Researcher: The target is the head-to-tail stopper from Hiyaavirus: MKQIPGFMMRHKIFVEPFIGTNAAGEVYGLKAEVKCHFIEKRQMVRNAQGEEVTSNSSYITTPDHRPKENSRVLTPTGGTAKVVAVEYNSWPGMDVPANTAVYLD
The starting design is a 90-residue minibinder: GLSRKEAIKYLWNLMKRAADALAPDDDDDEGDSEDDRKAVAAMATFFFDMAKKAAGSSSGTVSKSEFIAAVKEYPKMFPGNMLEVMVELA

Predicted complex (target, then binder):
Amino acid sequence: MKQIPGFMMRHKIFVEPFIGTNAAGEVYGLKAEVKCHFIEKRQMVRNAQGEEVTSNSSYITTPDHRPKENSRVLTPTGGTAKVVAVEYNSWPGMDVPANTAVYLD
Amino acid sequence: GLSRKEAIKYLWNLMKRAADALAPDDDDDEGDSEDDRKAVAAMATFFFDMAKKAAGSSSGTVSKSEFIAAVKEYPKMFPGNMLEVMVELA
Repeated sequence: MKQIPGFMMRHKIFVEPFIGTNAAGEVYGLKAEVKCHFIEKRQMVRNAQGEEVTSNSSYITTPDHRPKENSRVLTPTGGTAKVVAVEYNSWPGMDVPANTAVYLD
Repeated sequence: GLSRKEAIKYLWNLMKRAADALAPDDDDDEGDSEDDRKAVAAMATFFFDMAKKAAGSSSGTVSKSEFIAAVKEYPKMFPGNMLEVMVELA
């Protein structure tokens, strides 16, 4: 499968996968570095529940990157944001690159 | 107008110029990988064929404006505001 060209992914983020919640709060898995294109742009997006939510930043990366909603992201600007929606972009039947777009609060 | 080969070259150069404009010389890595060339060639071929069909082509070429119109139908193939920059540079 063809994927988004590497020269379009010039930013690095760190993603901590959401595991669940215990008495002490939210639990995250191992931090992983992700090569991506990161932007700060306010957008209205639809989450997995079908609800419209506000996103203030997002990144686009390879189609194999599949974070859960509520995963924690360390942004290139040094901040922390939460995954509120994930969009898998592919065009079946077309021989063109696929990608994953991840929207952050 | 552009032939298929010219459209591949045109899109490659346009995407590289847009990417460089959006991220000037911080981390300018391997834009010339074979995988990147294949991905862009596939995209350009798709847009060329779509533009040719939309134009009702009899010549096997498309204008740059017809090609860019096809590209603009697929904003989700491009990260961030890259498509806007590509259109401005075109």
How does it sit?

Modeller: All structures and binding outcomes here are computed predictions, not experimental measurements. The binder's first two helices gather around target F7, with binder D20 forming a salt bridge to target R10. The second helix also reaches target M94, V96 and P97, while a later loop lies against target W91, H37 and I60.

Researcher: What do the binder substitutions M15V and M77L do? M15, in helix 1, touches target F7 and M8; loop residue M77 touches target W91 and V96.

Modeller: The modelled interface deteriorates. Both replacements keep those partners, but binder K76 stops packing against target E87, and binder P79 leaves target I4. Branched side chains may fit less well than flexible methionine, though neither can be blamed individually.

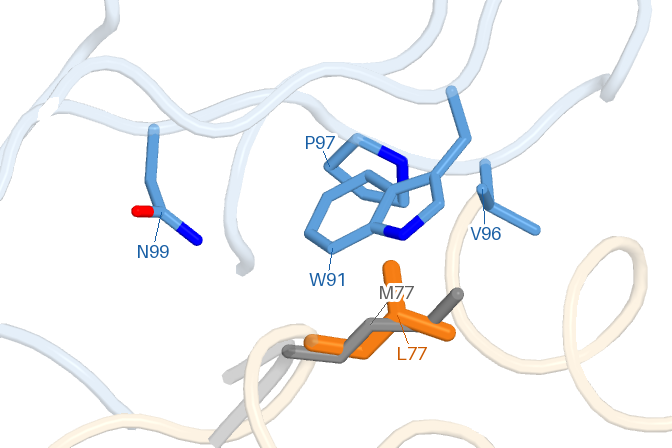
M77L near target W91 and V96, with the old side chain gray, the new one orange and target residues blue. Each close-up shows one of several predicted models, with close polar atoms joined by dashes; some don't hold up in repeat predictions, and the text doesn't count them.

Researcher: And P79L? This loop proline rests against target I4, M8, H37 and I60.

Modeller: Predicted binding is essentially unchanged. Leucine retains all but I4, so the patch seems to tolerate another nonpolar group. We keep the starting design.

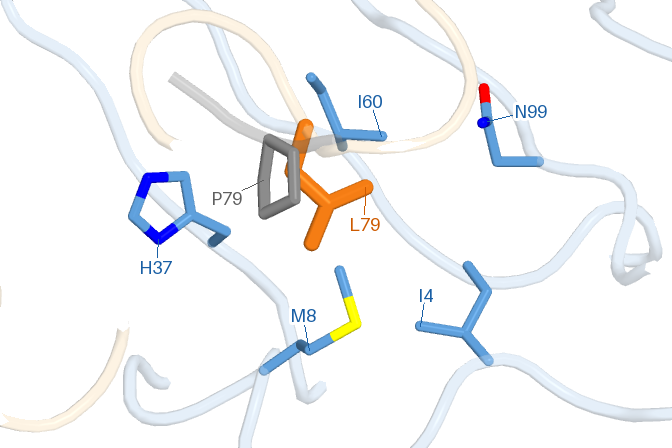
P79L among target I4, M8, H37 and I60.

Researcher: Take Y74F with M82I. Y74 sits in the loop against target W91, and M82 in helix 4 against target M8.

Modeller: The calculation favors this mutant, which becomes the working design. F74 stays on W91, while I82 keeps M8 and adds target H37. Closer nonpolar packing may help, but the two effects aren't separated.

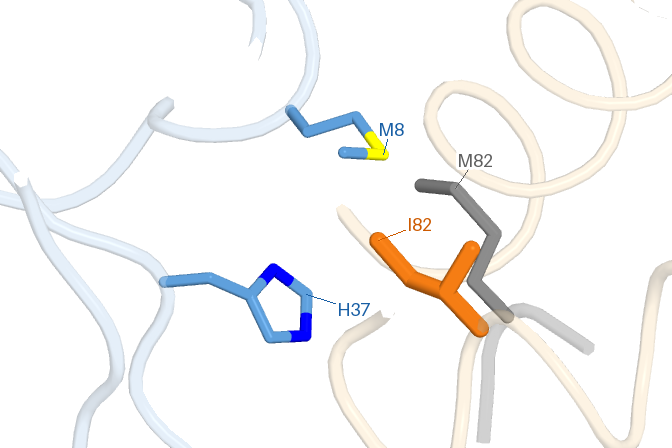
M82I beside target M8 and H37.

Researcher: What about D36G with K76Q? D36, in helix 2, touches target P5 and F7 and hydrogen-bonds to the G6 backbone. Loop residue K76 forms a salt bridge with target E87 and contacts N89, W91 and N99.

Modeller: Together they are predicted to destabilize the complex greatly. Glycine only grazes target Q3 and P5. Glutamine keeps W91 and the backbone hydrogen bond to N99 but loses N89 and the salt bridge. Either set of losses could be responsible.

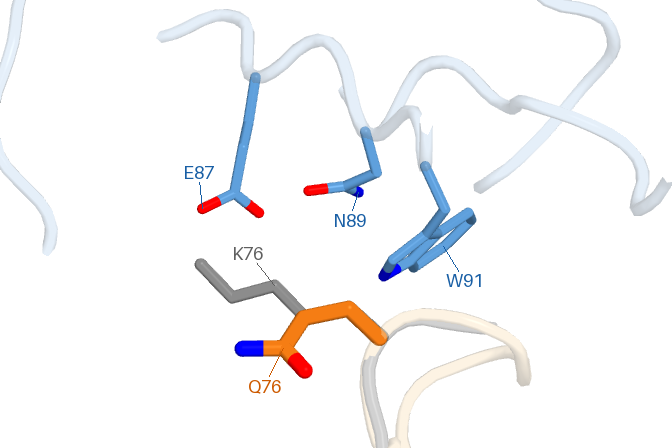
K76Q with target E87, N89 and W91.

Researcher: How does D25P fare? That loop aspartate has no lasting contact with the target.

Modeller: It is predicted to improve binding and joins the working design. Proline lies against target R10, and binder A23 gains a backbone hydrogen bond to that arginine. The rigid ring probably steadies the loop.

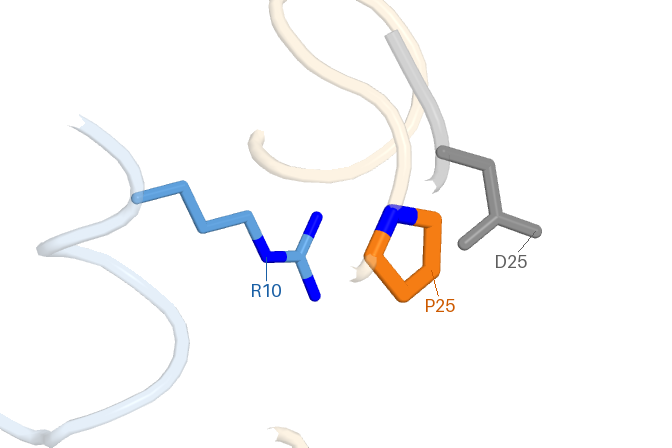
D25P near target R10, with the old binder laid onto the new pose.

Researcher: Suppose we combine F74H, at the target W91 contact, with P79M, on the target's I4, M8, H37 and I60 patch.

Modeller: That mutant is disfavored by the calculation. Methionine keeps the proline's partners, but histidine hardly reaches W91. The smaller, more polar ring is the likelier cause, although it isn't isolated.

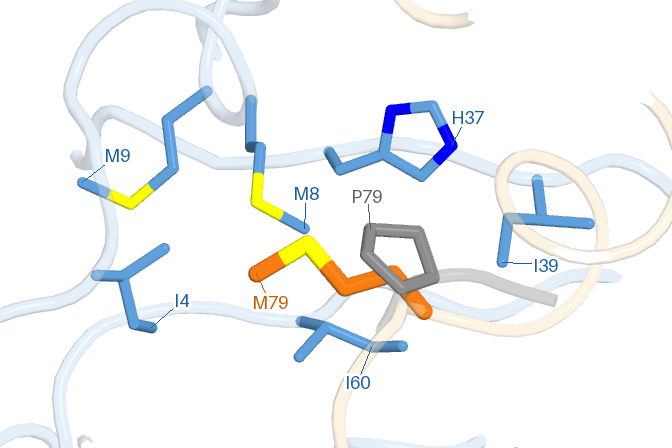
P79M with target I4, M8, H37 and I60.

Researcher: A42, in helix 2, touches target K2. What happens with A42Y?

Modeller: The modelled interface deteriorates. Tyrosine keeps K2 and extends to target D95. Added contact need not help, and a bulky ring may crowd these charged residues.

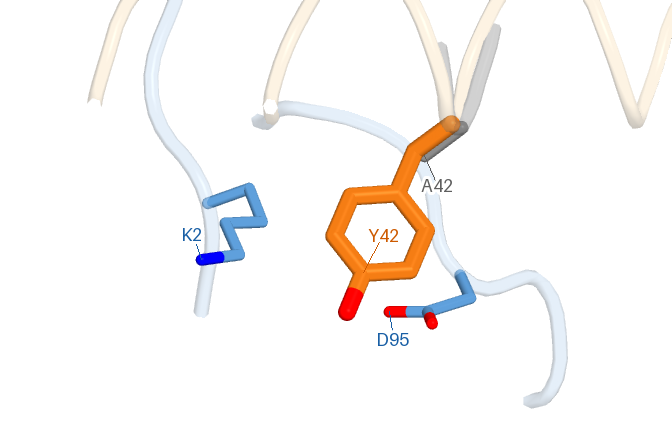
A42Y with target K2 and D95.

Researcher: And A42E, at the same position beside target K2?

Modeller: It is predicted to impair binding severely. Glutamate forms a salt bridge with K2 but also approaches the negative charge of target D95. Repulsion may add to the apparent cost of a larger side chain here.

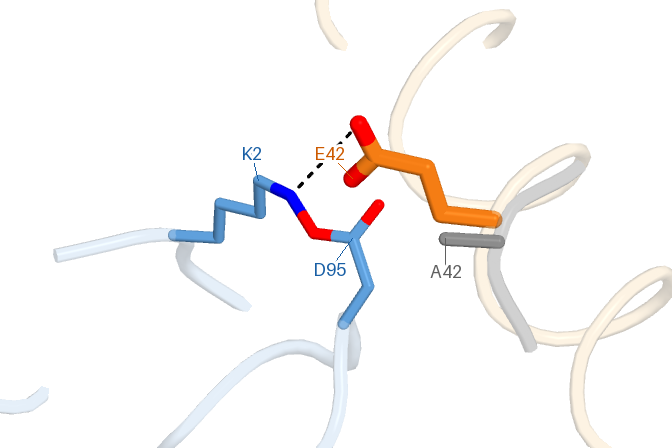
A42E with target K2 and D95.

Researcher: What does D36Y do to the aspartate's hold on target P5, G6 and F7?

Modeller: The calculation strongly disfavors it. Tyrosine preserves the hydrogen bond to G6 and touches target I4 and P5, but loses F7, as does binder V40. The glycine mutant shares those F7 losses, suggesting that aspartate's size helps seat helix 2.

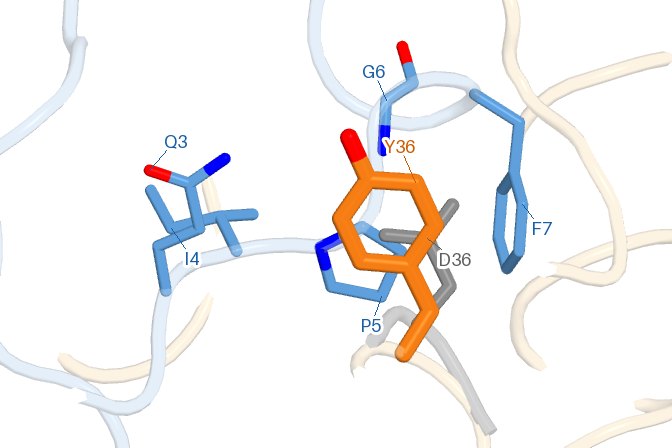
D36Y along target Q3 through F7.

Researcher: S65, in helix 3, makes no steady contact with the target. What of S65A?

Modeller: The modelled interface is about the same. Alanine also stays clear of the target, which probably explains why. The substitution isn't kept.

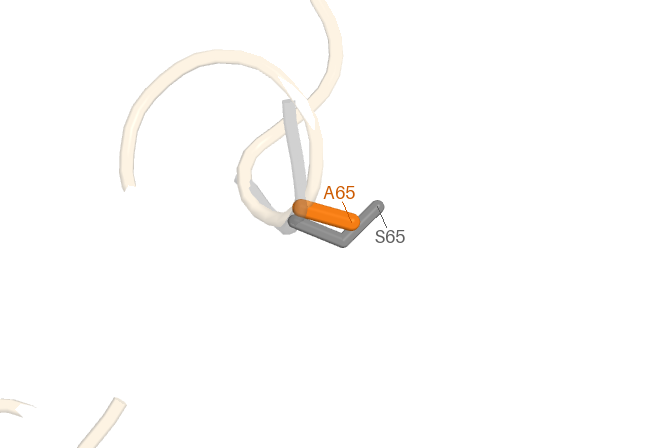
S65A, with no target residue close enough to be drawn.

Researcher: Consider P25R with F74Y, where the proline meets target R10 and the phenylalanine meets target W91.

Modeller: Predicted binding hardly moves, and the working design stands. Tyrosine still lies against W91, while R25 brings a positive charge near R10. The contacts don't explain why that carries no apparent net cost.

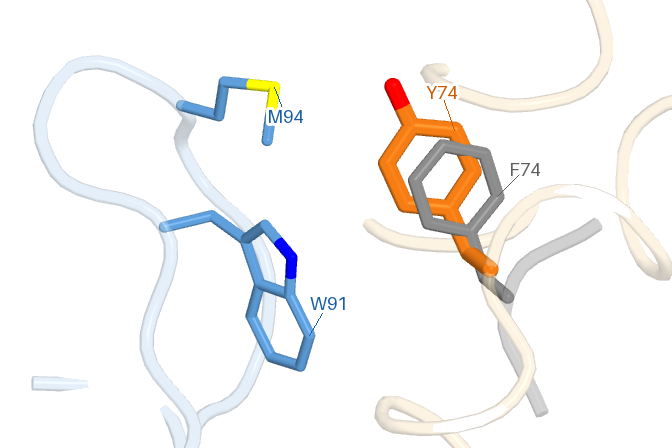
F74Y near target W91 and M94.

Researcher: How about F46Y, F74L and I82L? F46, in helix 2, touches target M94 and V96; F74 touches target W91, and I82 target M8 and H37.

Modeller: This combination is predicted to destabilize the complex. Y46 keeps its partners, but L74 only skims W91 and L82 loses H37. As with histidine at 74, weaker packing against the tryptophan may contribute.

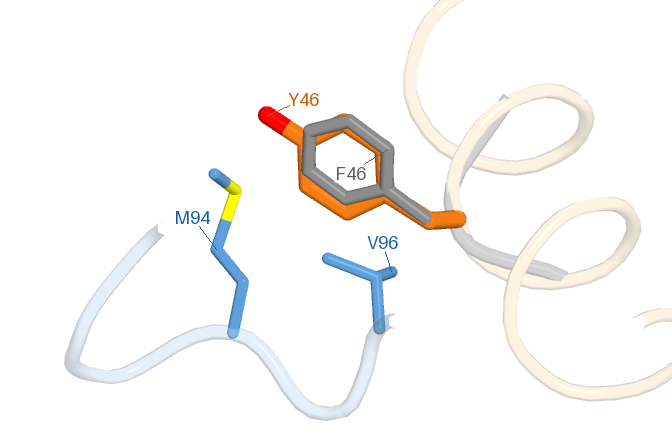
F46Y against target M94 and V96.

Researcher: Now M15F, F46M and N81D. M15 contacts target F7 and M8, and F46 target M94 and V96. N81, in helix 4, hydrogen-bonds to target H37 and touches I39.

Modeller: The modelled interface improves, and all three enter the working design. F15 adds target P5, while M46 and D81 keep their predecessors' partners. Binder M43 gains target V96, though binder I82 loses target M8. An aromatic ring plausibly suits the nonpolar P5, F7 and M8 surface, but no single substitution can take the credit.

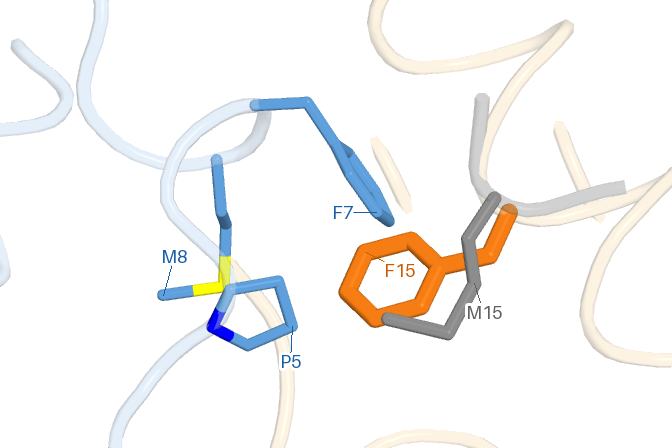
M15F with target P5, F7 and M8.

Researcher: What follows from F15W with D20E? F15 covers target P5, F7 and M8, and D20, also in helix 1, pairs with target R10.

Modeller: A large loss of binding is predicted. Tryptophan touches the same residues, but glutamate loses the salt bridge despite having the same charge. Its extra length may misplace the carboxylate, or the larger ring may shift the helix.

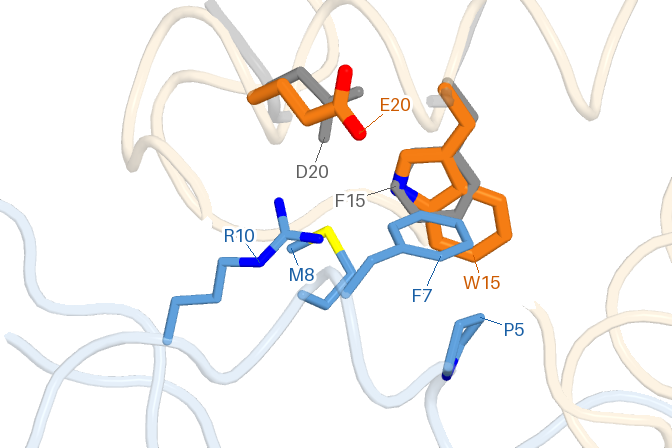
F15W and D20E with target P5, F7, M8 and R10.

Researcher: K38, in helix 2, lies against target K2. Does K38D matter?

Modeller: The calculation is indifferent, so lysine stays. Aspartate touches K2 without forming a salt bridge, suggesting that charge matters little here.

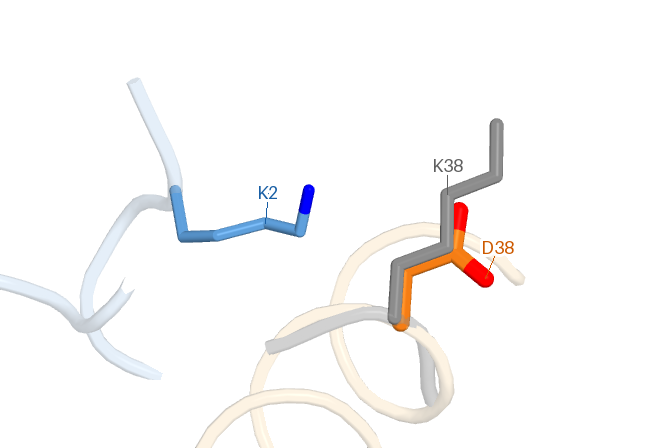
K38D beside target K2.

Researcher: What about A23L with A42Y? Loop residue A23 touches target R10 and bonds to it through the backbone; A42 meets target K2.

Modeller: The pair is predicted to impair binding. Leucine adds target M8 and H37 but loses that hydrogen bond, and binder P25 leaves R10. Tyrosine again reaches target D95. Since A42Y is disfavored alone, leucine's own effect is unclear.

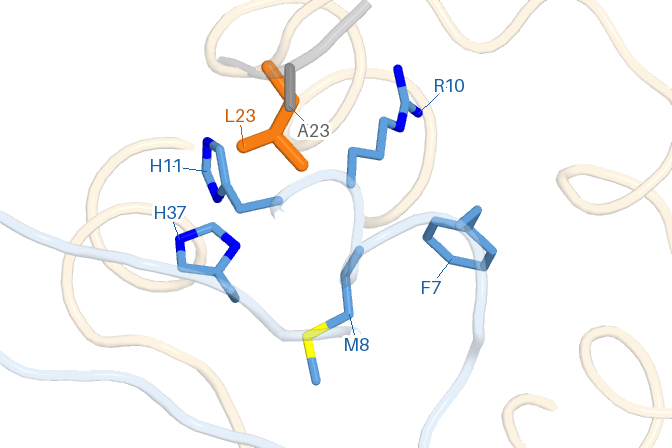
A23L among target F7, M8, R10, H11 and H37.

Researcher: And W12M, F78W and E84I? W12, in helix 1, rests on target F7. Loop residue F78 just brushes target I60, and E84, in helix 4, forms a salt bridge with target K41.

Modeller: The modelled interface deteriorates sharply. M12 keeps F7 and W78 reaches target M8, but isoleucine cannot make the salt bridge, and binder F15 loses target P5 and M8. The missing charge pair and disturbed packing may both count.

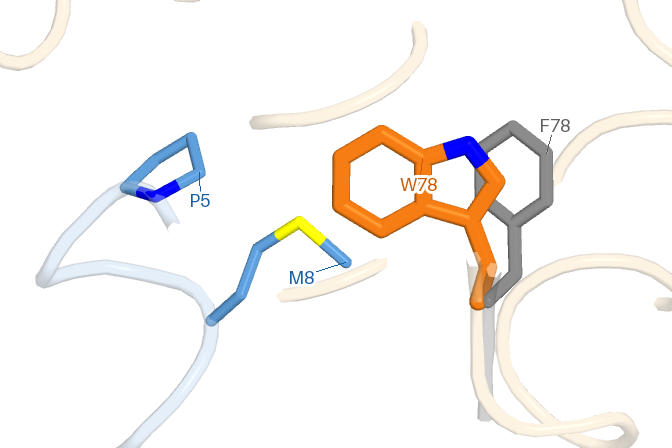
F78W near target P5 and M8.

Researcher: Which design comes out best overall?

Modeller: The one carrying M15F, D25P, F46M, Y74F, N81D and M82I. The calculation favors it far above the start, and its predicted interface is confident.

Its sequence is: GLSRKEAIKYLWNLFKRAADALAPPDDDDEGDSEDDRKAVAAMATMFFDMAKKAAGSSSGTVSKSEFIAAVKEFPKMFPGDILEVMVELA

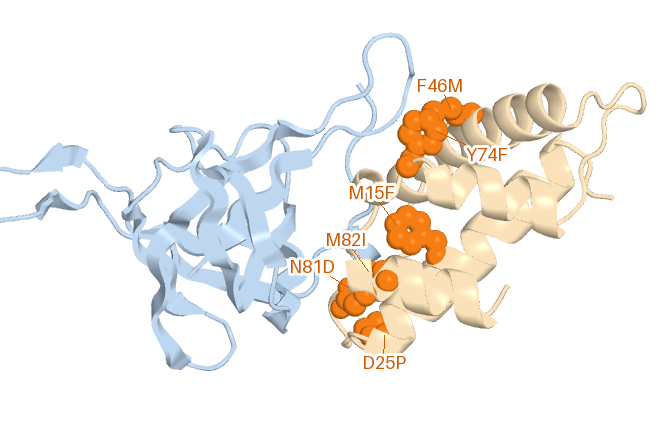
The whole final complex, with the target pale blue, the binder pale orange and side chains that differ from the start as orange spheres.

Researcher: So what does this target want from a binder?

Modeller: The predictions favor nonpolar packing around target P5, F7 and M8, supplied by binder W12, F15, A19 and V40, with aspartate at 36 beside the target's G6 backbone. Target W91 seems to prefer phenylalanine or tyrosine at binder position 74. Binder M43, M46 and M77 cover the area around target V96, while P79, D81 and I82 meet target H37.

The favored design also pairs binder D20, K76 and E84 with target R10, E87 and K41 respectively, and places binder A23 and P25 against R10. Mutants that break those salt bridges fare much worse in the calculation, though always alongside other substitutions. Binder positions 38 and 65 look tolerant. The clearest predicted warnings are against tyrosine at 36, and against bulk or negative charge at 42, where alanine stays short of target D95.